Shaping a nanobody against a ketosteroid isomerase-like protein

The target is a ketosteroid isomerase-like protein from Actinomycetes: MSNHTEFITRYSRFIESTMLDEEAFVAGLPDYITDESVLVEPESLFGRLVGFQGWKQWRQAAADMAVRTGVSFTSSGSEFFENGDTVLHTYDVEFSARENYPDGWRTSLVERYDFADGKIARLTEYYADTAAFLAFLA

The starting binder is a 117-residue nanobody: EVQLVESGGGLVQPGRSLTLSCAASGSDFDDYYTGWYRQAPGKQRELVAAISDRKTVYADSVKGRFTISRDNAKNSIYLQMNSLRPEDTALYYCARIGFSFGGRSYWGQGTQVTVSS

Predicted starting complex, target first:
Amino acid sequence: MSNHTEFITRYSRFIESTMLDEEAFVAGLPDYITDESVLVEPESLFGRLVGFQGWKQWRQAAADMAVRTGVSFTSSGSEFFENGDTVLHTYDVEFSARENYPDGWRTSLVERYDFADGKIARLTEYYADTAAFLAFLA
Amino acid sequence: EVQLVESGGGLVQPGRSLTLSCAASGSDFDDYYTGWYRQAPGKQRELVAAISDRKTVYADSVKGRFTISRDNAKNSIYLQMNSLRPEDTALYYCARIGFSFGGRSYWGQGTQVTVSS
């Protein structure tokens, strides 16, 4: 198991455990990023977010969306493709049902991690279908 | 496999109180958000309240009236619902929520709360 893959697993658990807890999120975030780190989301969602303030904005938006919609998700099919300080993490996501989607909705993501000095320098999120995701959440 | 079983729903008059309970089996609550969601007829399911080791979160419509709590020894969560209103009428679901690639969400079957004269 690579150091990067173990790091990503810890980061994922940190995100899961702190999504609805801003104080814990802020306190733990320096273990994973620096104030120069970049989170790149599709422009129709969050766009480019930088540093501790950027991650805080992302968390708040994600938490607000979860409260508004009541939607939760289950992930599966995780795979890692590593080359040096770059890791591609691929997985599938199933979202819980909504009125216009009685069986929920399924999609996939690719996350590109670029590491520097043992932390995330850049995290890029590639959604299989950003337009469909926005339609699901509307 | 995690299973969640809700109880405590019923028919009550406006202004009265109910307590919902959710018992979990299969695995512990460690590092997971658990909570209550509700769905009224013709409406989308919404988060009512969630709890983790460190924090509780409430929908604006229930703040000050509802209280979520967790008893790890009994592997259970509770929702105390005070000052109930007709708008609180819904099917209430207990859930354990996953937010990461390794997380898995689990849902109960729901317990009906009806607030009516």
């Amino acid at each position: 198991m690579s150091n990067h893959t173990e790091f990503i697993t810890r980061y994922s658990r940190f995100i899961e455990s702190t999504m609805l807890d801003e104080e814990a999120f802020v306190a733990g975030l320096p273990d994973y990023i620096t104030d120069e780190s970049v989170l790149v989301e599709p422009e129709s969602l969050f766009g480019r977010l930088v540093g501790f303030q950027g991650w805080k904005q992302w968390r708040q938006a994600a938490a607000d969306m979860a409260v508004r919609t009541g939607v939760s998700f289950t992930s599966s099919g995780s795979e890692f493709f590593e080359n040096g300080d770059t890791v591609l993490h691929t997985y599938d996501v199933e979202f819980s049902a909504r009125e216009n989607y009685p069986d929920g909705w399924r999609t996939s993501l690719v996350e590109r991690y670029d590491f520097a000095d043992g932390k995330i320098a850049r995290l890029t999120e590639y959604y299989a279908d950003t337009a469909a995701f926005l339609a699901f959440l509307a | 496999e995690v299973q969640l079983v809700e109880s405590g729903g019923g028919l009550v008059q406006p202004g009265r109180s109910l307590t919902l309970s959710c018992a979990a089996s299969g695995s512990d609550f460690d590092d997971y958000y658990t909570g209550w969601y509700r769905q009224a007829p013709g409406k989308q399911r919404e988060l009512v309240a969630a709890i983790s080791d460190r924090k509780t979160v409430y929908a604006d419509s229930v703040k000050g009236r509802f209280t979520i709590s967790r008893d790890n020894a009994k592997n259970s969560i509770y929702l105390q619902m005070n000052s109930l209103r007709p708008e609180d009428t819904a099917l209430y679901y207990c859930a354990r929520i996953g937010f990461s690639f390794g997380g898995r969400s689990y849902w109960g079957q729901g317990t009906q709360v009806t607030v009516s004269s």

The site includes one stretch of the target from Ile15 to Asp21, a helix bearing Ala66 and Val67, and a strand running from Phe73 to Ser75. Nearby are the target's Tyr91, Phe95, Leu109 and Phe133, all aromatic or aliphatic. Numbering is sequential along each chain and follows no antibody scheme. All structures and changes in binding described here are computed predictions, and none is confirmed by measurement.

The first design makes the replacement Tyr33Leu in CDR1, the first of the nanobody's three binding loops, and is predicted to weaken binding. An aromatic ring gives way to a smaller, branched side chain. Neither version can be placed reliably on the target, so contacts cannot explain the difference. The starting sequence remains the running best.

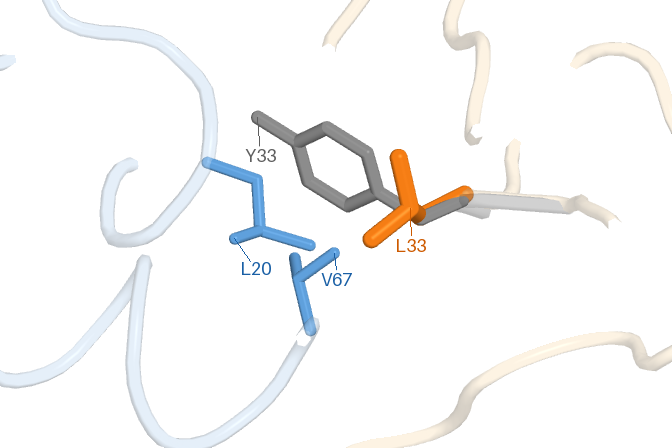
Tyr33Leu near target Leu20 and Val67, with the old binder overlaid on the new pose, the old side chain gray, the new one orange and target residues blue. In every panel, a dashed line is a polar contact in that particular model; the description keeps to bonds found in a majority of the models.

Asp31Glu, also in CDR1, is predicted to be neutral. The side chain keeps its negative charge and grows by one carbon. The binder's position is still uncertain, and the replacement is not kept.

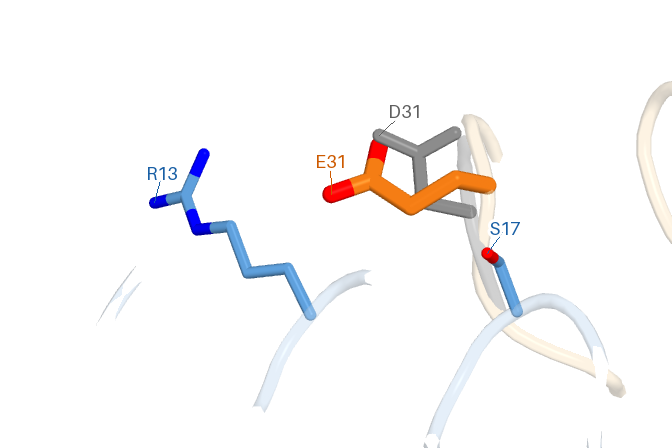
Asp31Glu with target Arg13 and Ser17.

In CDR3, Phe99Gly is predicted to leave binding about the same. The glycine lies just within reach of target Glu16 and Leu20, but without a dependable earlier pose there is no telling what the ring does in the starting design. Binder Phe99 stays.

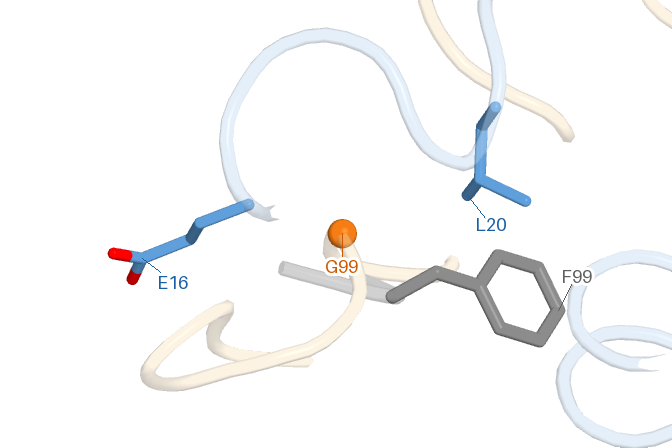
Phe99Gly near target Glu16 and Leu20, with the old binder overlaid on the new pose.

Arg104Lys, further along CDR3, is predicted to be neutral too. It trades one long, positively charged side chain for another, and the nanobody still has no well-defined placement. The running best is unchanged.

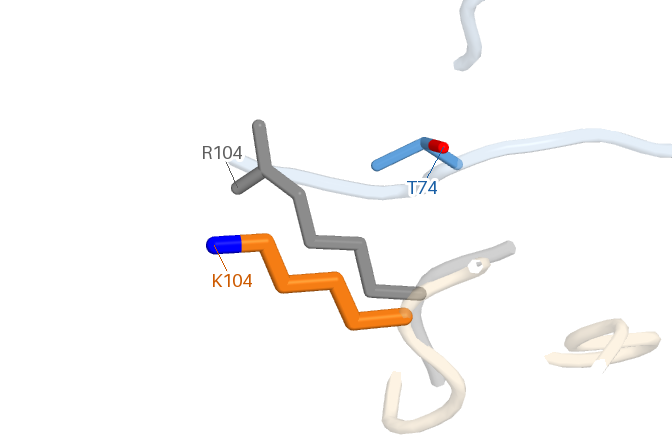
Arg104Lys beside target Thr74.

Back in CDR1, Tyr33Trp is predicted to strengthen binding. The nanobody now takes up a definite position, with the tryptophan lying against target Ser17, Leu20 and Asp21 and hydrogen bonding to the backbone of Ser17. A broad ring with a hydrogen bond donor seems to suit this patch: leucine offers neither, while tyrosine has a smaller ring and holds its donor elsewhere. This design becomes the running best.

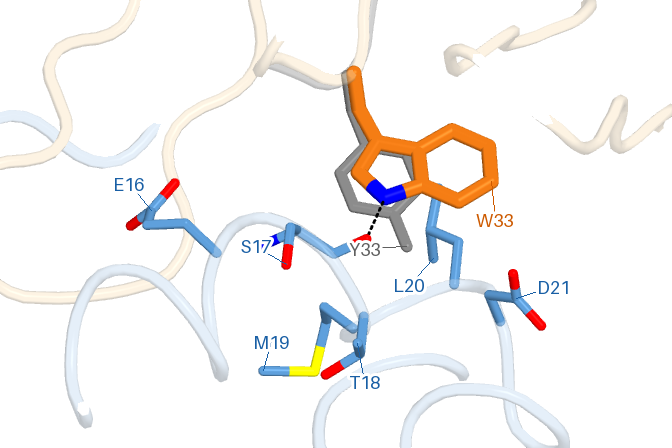
Tyr33Trp with the target stretch from Glu16 to Asp21.

The combination Asp31Glu/Ile97Arg/Gly98Lys/Gly103Leu is predicted to be severely deleterious. In the running best, binder Gly103 hydrogen bonds through its backbone to target Ser75, while the other three positions only graze target Arg13, Glu16, Ser17 and Phe73. After the replacements, no reliable pose remains. Added bulk and positive charge in CDR3 may be responsible, though the effect cannot be assigned to any one change. The set is discarded.

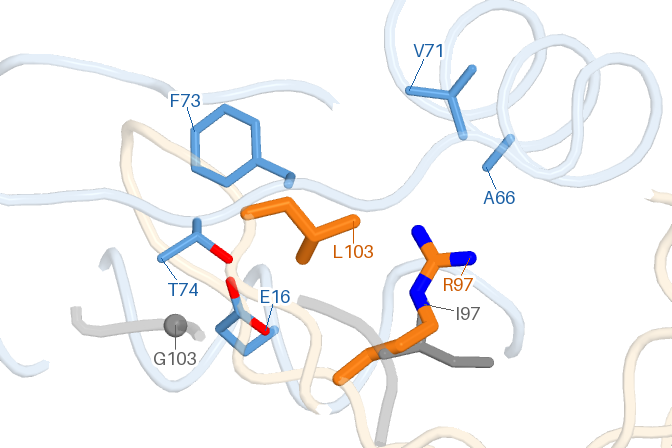
Gly103Leu and Ile97Arg overlaid on the earlier pose, with target Glu16, Ala66, Val71, Phe73 and Thr74.

Ser105Leu, in CDR3, is predicted to weaken binding greatly. The serine ties the loop to the target strand, hydrogen bonding to the backbone of Phe73 and, through its own backbone, to Thr74. With leucine, the binder's placement becomes uncertain. A larger side chain with no hydroxyl probably fits poorly so close to the strand, and serine is retained.

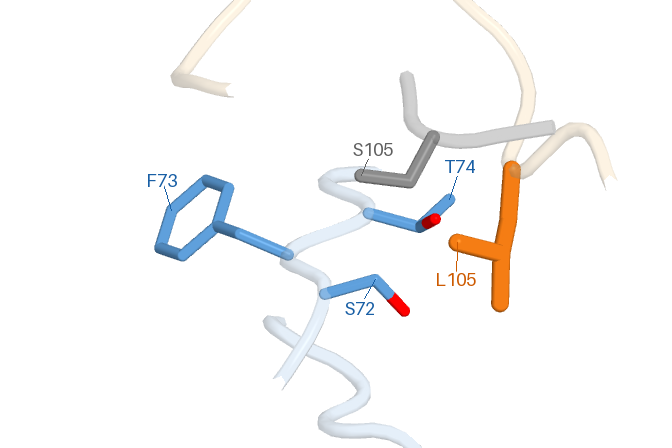
Ser105Leu overlaid on the earlier pose, with target Ser72, Phe73 and Thr74.

One position earlier, Arg104Gln is predicted to be helpful. Arginine rests against target Thr74, whereas glutamine hydrogen bonds to the backbone of target Ser75. Binder Ser100 also gains a hydrogen bond to target Glu16, although binder Trp33 loses touch with target Asp21 and binder Gly102 loses its bond to Ser75. Since lysine makes no difference in the starting design, a shorter, neutral amide may suit this strand better than a positive charge. Gln104 joins Trp33 in the running best.

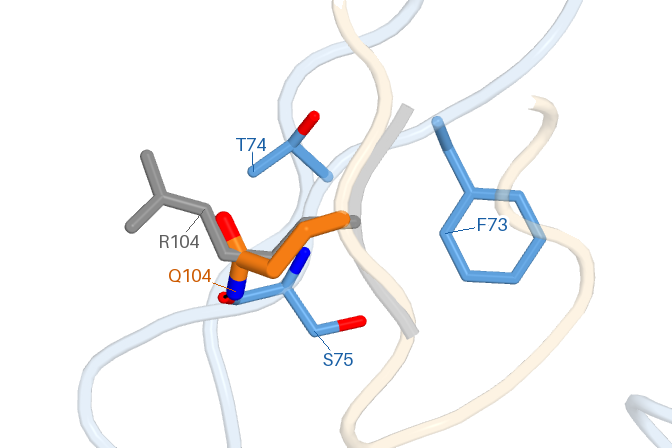
Arg104Gln with target Phe73, Thr74 and Ser75.

Gly98Ala, near the start of CDR3, is predicted to be very harmful. The alanine touches target Phe73, but the glycine's backbone hydrogen bond with that residue disappears. So do backbone bonds from binder Ser100 to target Glu16 and from binder Gly103 to target Ser75. Even a methyl group appears to disturb the loop, and gains elsewhere, including a bond from binder Arg45 to target Gly70, do not compensate. Glycine stays.

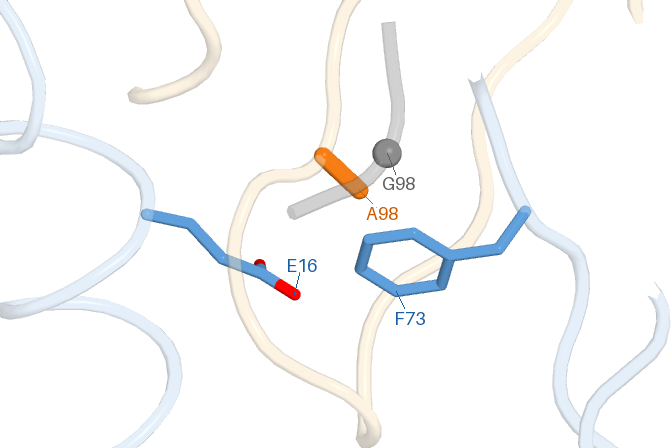
Gly98Ala with target Glu16 and Phe73.

Ser100Thr, in the middle of CDR3, is predicted to be beneficial. Threonine preserves the serine's side-chain and backbone hydrogen bonds to target Glu16 and adds close contact with target Ile15 and Glu16. Binder Gly102 also recovers its backbone bond to target Ser75. The likely advantage is a methyl group that fills space while the hydroxyl keeps its partner. Thr100 is carried forward.

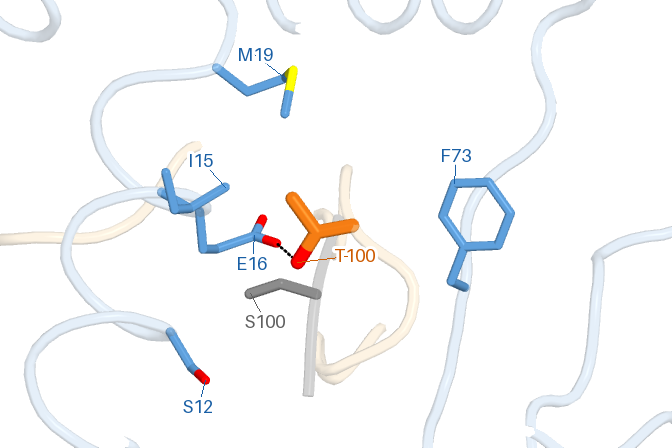
Ser100Thr among target Ser12, Ile15, Glu16, Met19 and Phe73.

Gly103Ser is predicted to weaken binding sharply. The serine touches and hydrogen bonds to target Glu16, and binder Trp107 gains a bond to target Ser72. However, the glycine's backbone-to-backbone bond with target Ser75 is lost, although another bond to that residue survives. The pairing of binder Gly98 with target Phe73 goes too. These links to the strand seem to be worth more than the new contacts, and the running best stands.

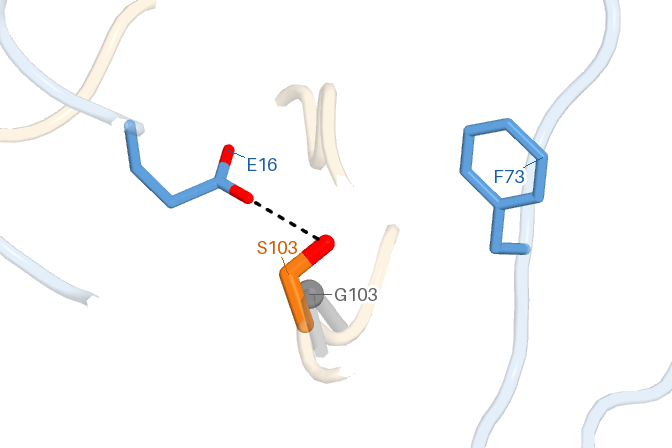
Gly103Ser with target Glu16 and Phe73.

Gly98Ala, now made with Thr100 in place, is again predicted to be strongly deleterious. The alanine only brushes target Glu16 and Phe73, and once more the backbone bond with Phe73 is missing. Binder Gly103 also loses a bond to target Ser75. New contacts with target Ser72 and Thr74 do not rescue the design, which is set aside.

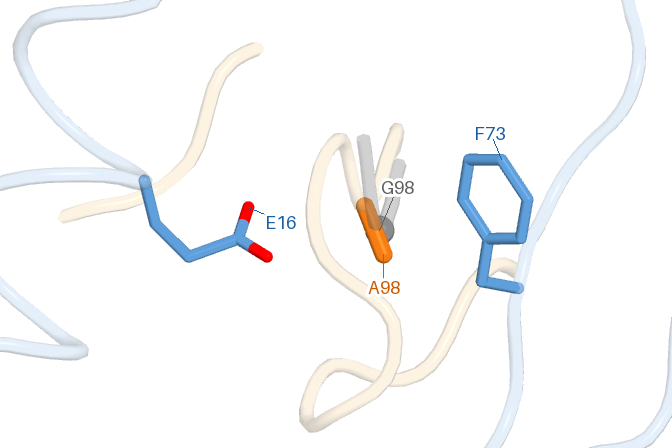
Gly98Ala beside target Glu16 and Phe73.

The next design, Gly103Tyr, is predicted to weaken binding. The ring lies against target Ser12 and Glu16, but the backbone pairing with target Ser75 is lost, as is a salt bridge from binder Arg54 to target Asp21. Tyrosine costs less than the much smaller serine, so size alone cannot explain the penalty, and the ring's contacts may repay some of it. Gly103 is kept.

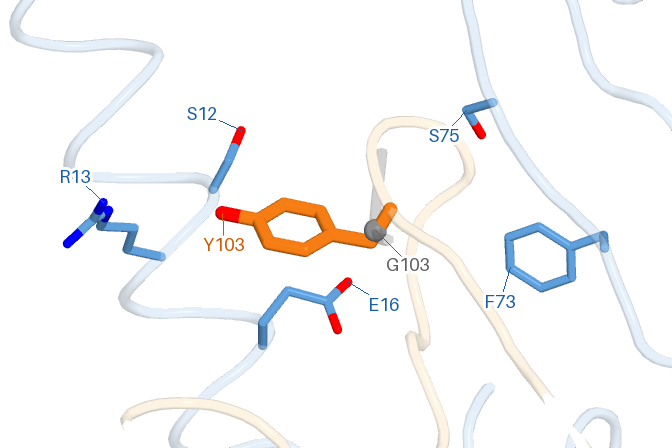
Gly103Tyr with target Ser12, Arg13, Glu16, Phe73 and Ser75.

Gly98Leu is predicted to be very harmful. Leucine presses against target Glu16 and Phe73 but, like alanine, gives up the backbone bond with Phe73. Further along the loop, binder Gln104 and Ser105 lose bonds to target Ser75 and Thr74, respectively. A new salt bridge from binder Lys55 to target Asp21 is among the gains, yet the loosened hold on the strand appears to dominate. The running best does not change.

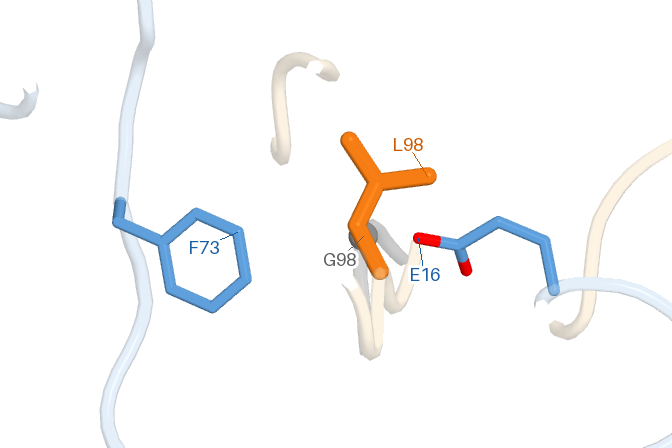
Gly98Leu with target Glu16 and Phe73.

Asp30Ser/Asp31Glu/Phe101Leu/Gly102Ser, spanning CDR1 and CDR3, is predicted to strengthen binding. Binder position 30 has no lasting contact before or after, and position 31 loses a backbone bond to target Arg13. Leucine at 101 stays in the hydrophobic cluster of target Phe73, Tyr91, Phe95, Leu109 and Phe133, though it lacks the phenylalanine's reach to Val93 and Tyr127. Serine at 102 keeps the backbone bond to target Ser75 and adds contact with Tyr91.

The framework contacts shift as well: binder Tyr37, Gln44 and Arg45 now meet target Val67, Arg68 and Gly70, respectively. In CDR2, Arg54 loses its salt bridge to target Asp21. The CDR3 replacements are the ones touching the target, but no design separates their effects from those in CDR1. All four enter the running best.

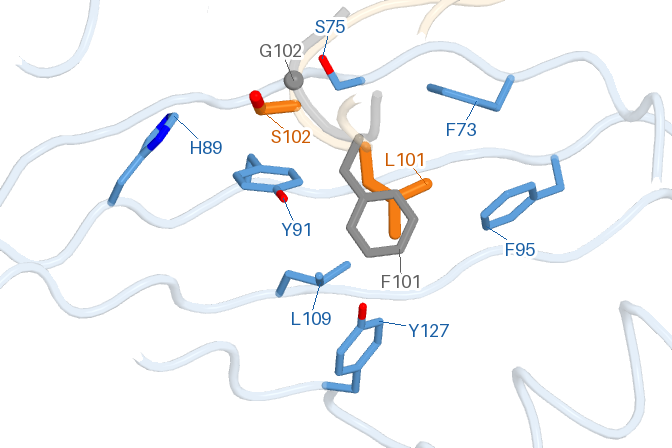
Phe101Leu and Gly102Ser among target Phe73, Ser75, His89, Tyr91, Phe95, Leu109 and Tyr127.

On this background, Gly103Gln is predicted to weaken binding greatly. Glutamine leans on target Glu16 and, like serine and tyrosine, forfeits the backbone pairing with target Ser75. The newly gained framework contacts also give way, with binder Leu47 meeting target Val67 instead. The recurring loss suggests that glycine permits a backbone shape that the other residues struggle to adopt, and it stays.

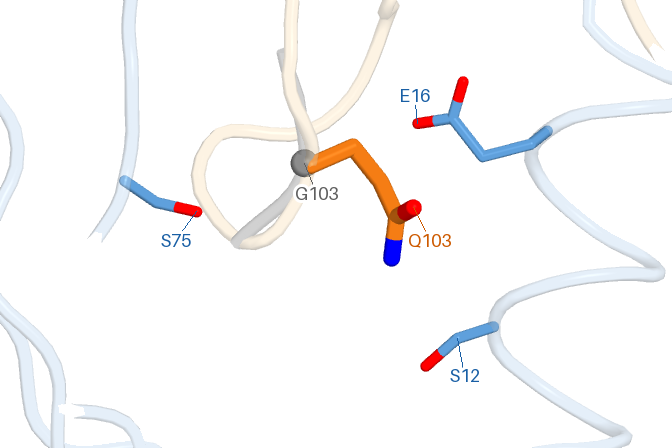
Gly103Gln with target Ser12, Glu16 and Ser75.

Gly98Ala/Thr100Leu/Leu101Phe/Ser102Arg, all within CDR3, is predicted to be deleterious. Arginine at 102 forms a salt bridge with target Glu111 and hydrogen bonds to target Ser12 and Tyr113, while phenylalanine at 101 remains in the hydrophobic cluster. Leucine at 100 extends to target Ser12 and Trp58 but cannot make threonine's side-chain bond to Glu16. Alanine at 98 sits against target Phe73, and its neighbor Ile97 loses contact with target Ala66 and Val67.

Alanine is a suspect, given its results alone. In this running best, however, binder Gly98 makes only light contacts and already lacks the bond to target Phe73, so the cause remains open. The design is not kept.

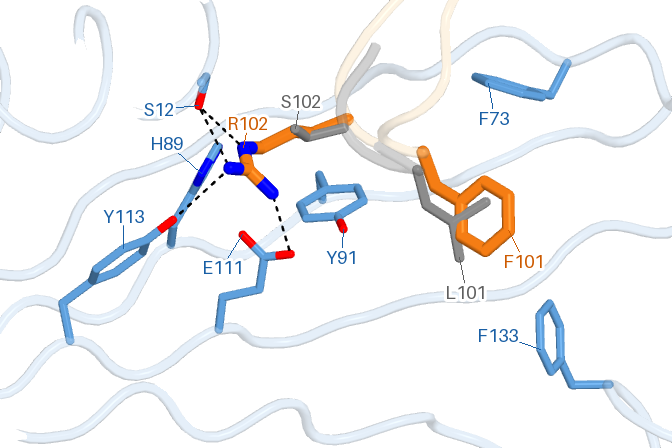
Leu101Phe and Ser102Arg with target Ser12, Phe73, His89, Tyr91, Glu111, Tyr113 and Phe133.

The best design overall carries Asp30Ser/Asp31Glu/Tyr33Trp/Ser100Thr/Phe101Leu/Gly102Ser/Arg104Gln. It is predicted to bind far more strongly than the starting nanobody, and its interface is modelled with confidence.

Its sequence is: EVQLVESGGGLVQPGRSLTLSCAASGSDFSEYWTGWYRQAPGKQRELVAAISDRKTVYADSVKGRFTISRDNAKNSIYLQMNSLRPEDTALYYCARIGFTLSGQSYWGQGTQVTVSS

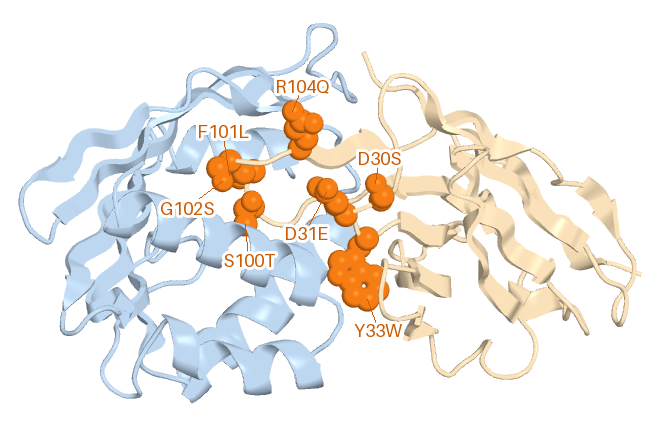
The whole final complex, with the target pale blue, the binder pale orange and side chains that differ from the start as orange spheres.

For this target, the predictions favor a CDR3 that runs closely along the strand from Phe73 to Ser75 and hydrogen bonds to its backbone. In the binder, that means glycine at 98 and 103, a small polar serine at 105 and a neutral glutamine at 104, which in the final model rests against target Thr74. Position 100 does best with threonine, offering a hydroxyl to target Glu16 and nonpolar surface to Ile15. A hydrophobic side chain at 101 occupies the cluster around target Phe73 and Tyr91, though leucine there and serine at 102 are supported only as part of a group.

Outside that loop, the predictions favor tryptophan at binder position 33, covering target Ser17, Leu20 and Asp21. The final model also places binder Tyr37, Ile97, Phe99 and Trp107 along the target helix bearing Ala66 and Val67, and pairs binder Lys55 with target Asp21, although these preferences are less well tested. The changes to avoid are leucine at 33 or 105 and added side chains at 98 or 103. Replacements that gain side-chain contacts at the expense of backbone pairing with the target strand are repeatedly predicted to weaken binding.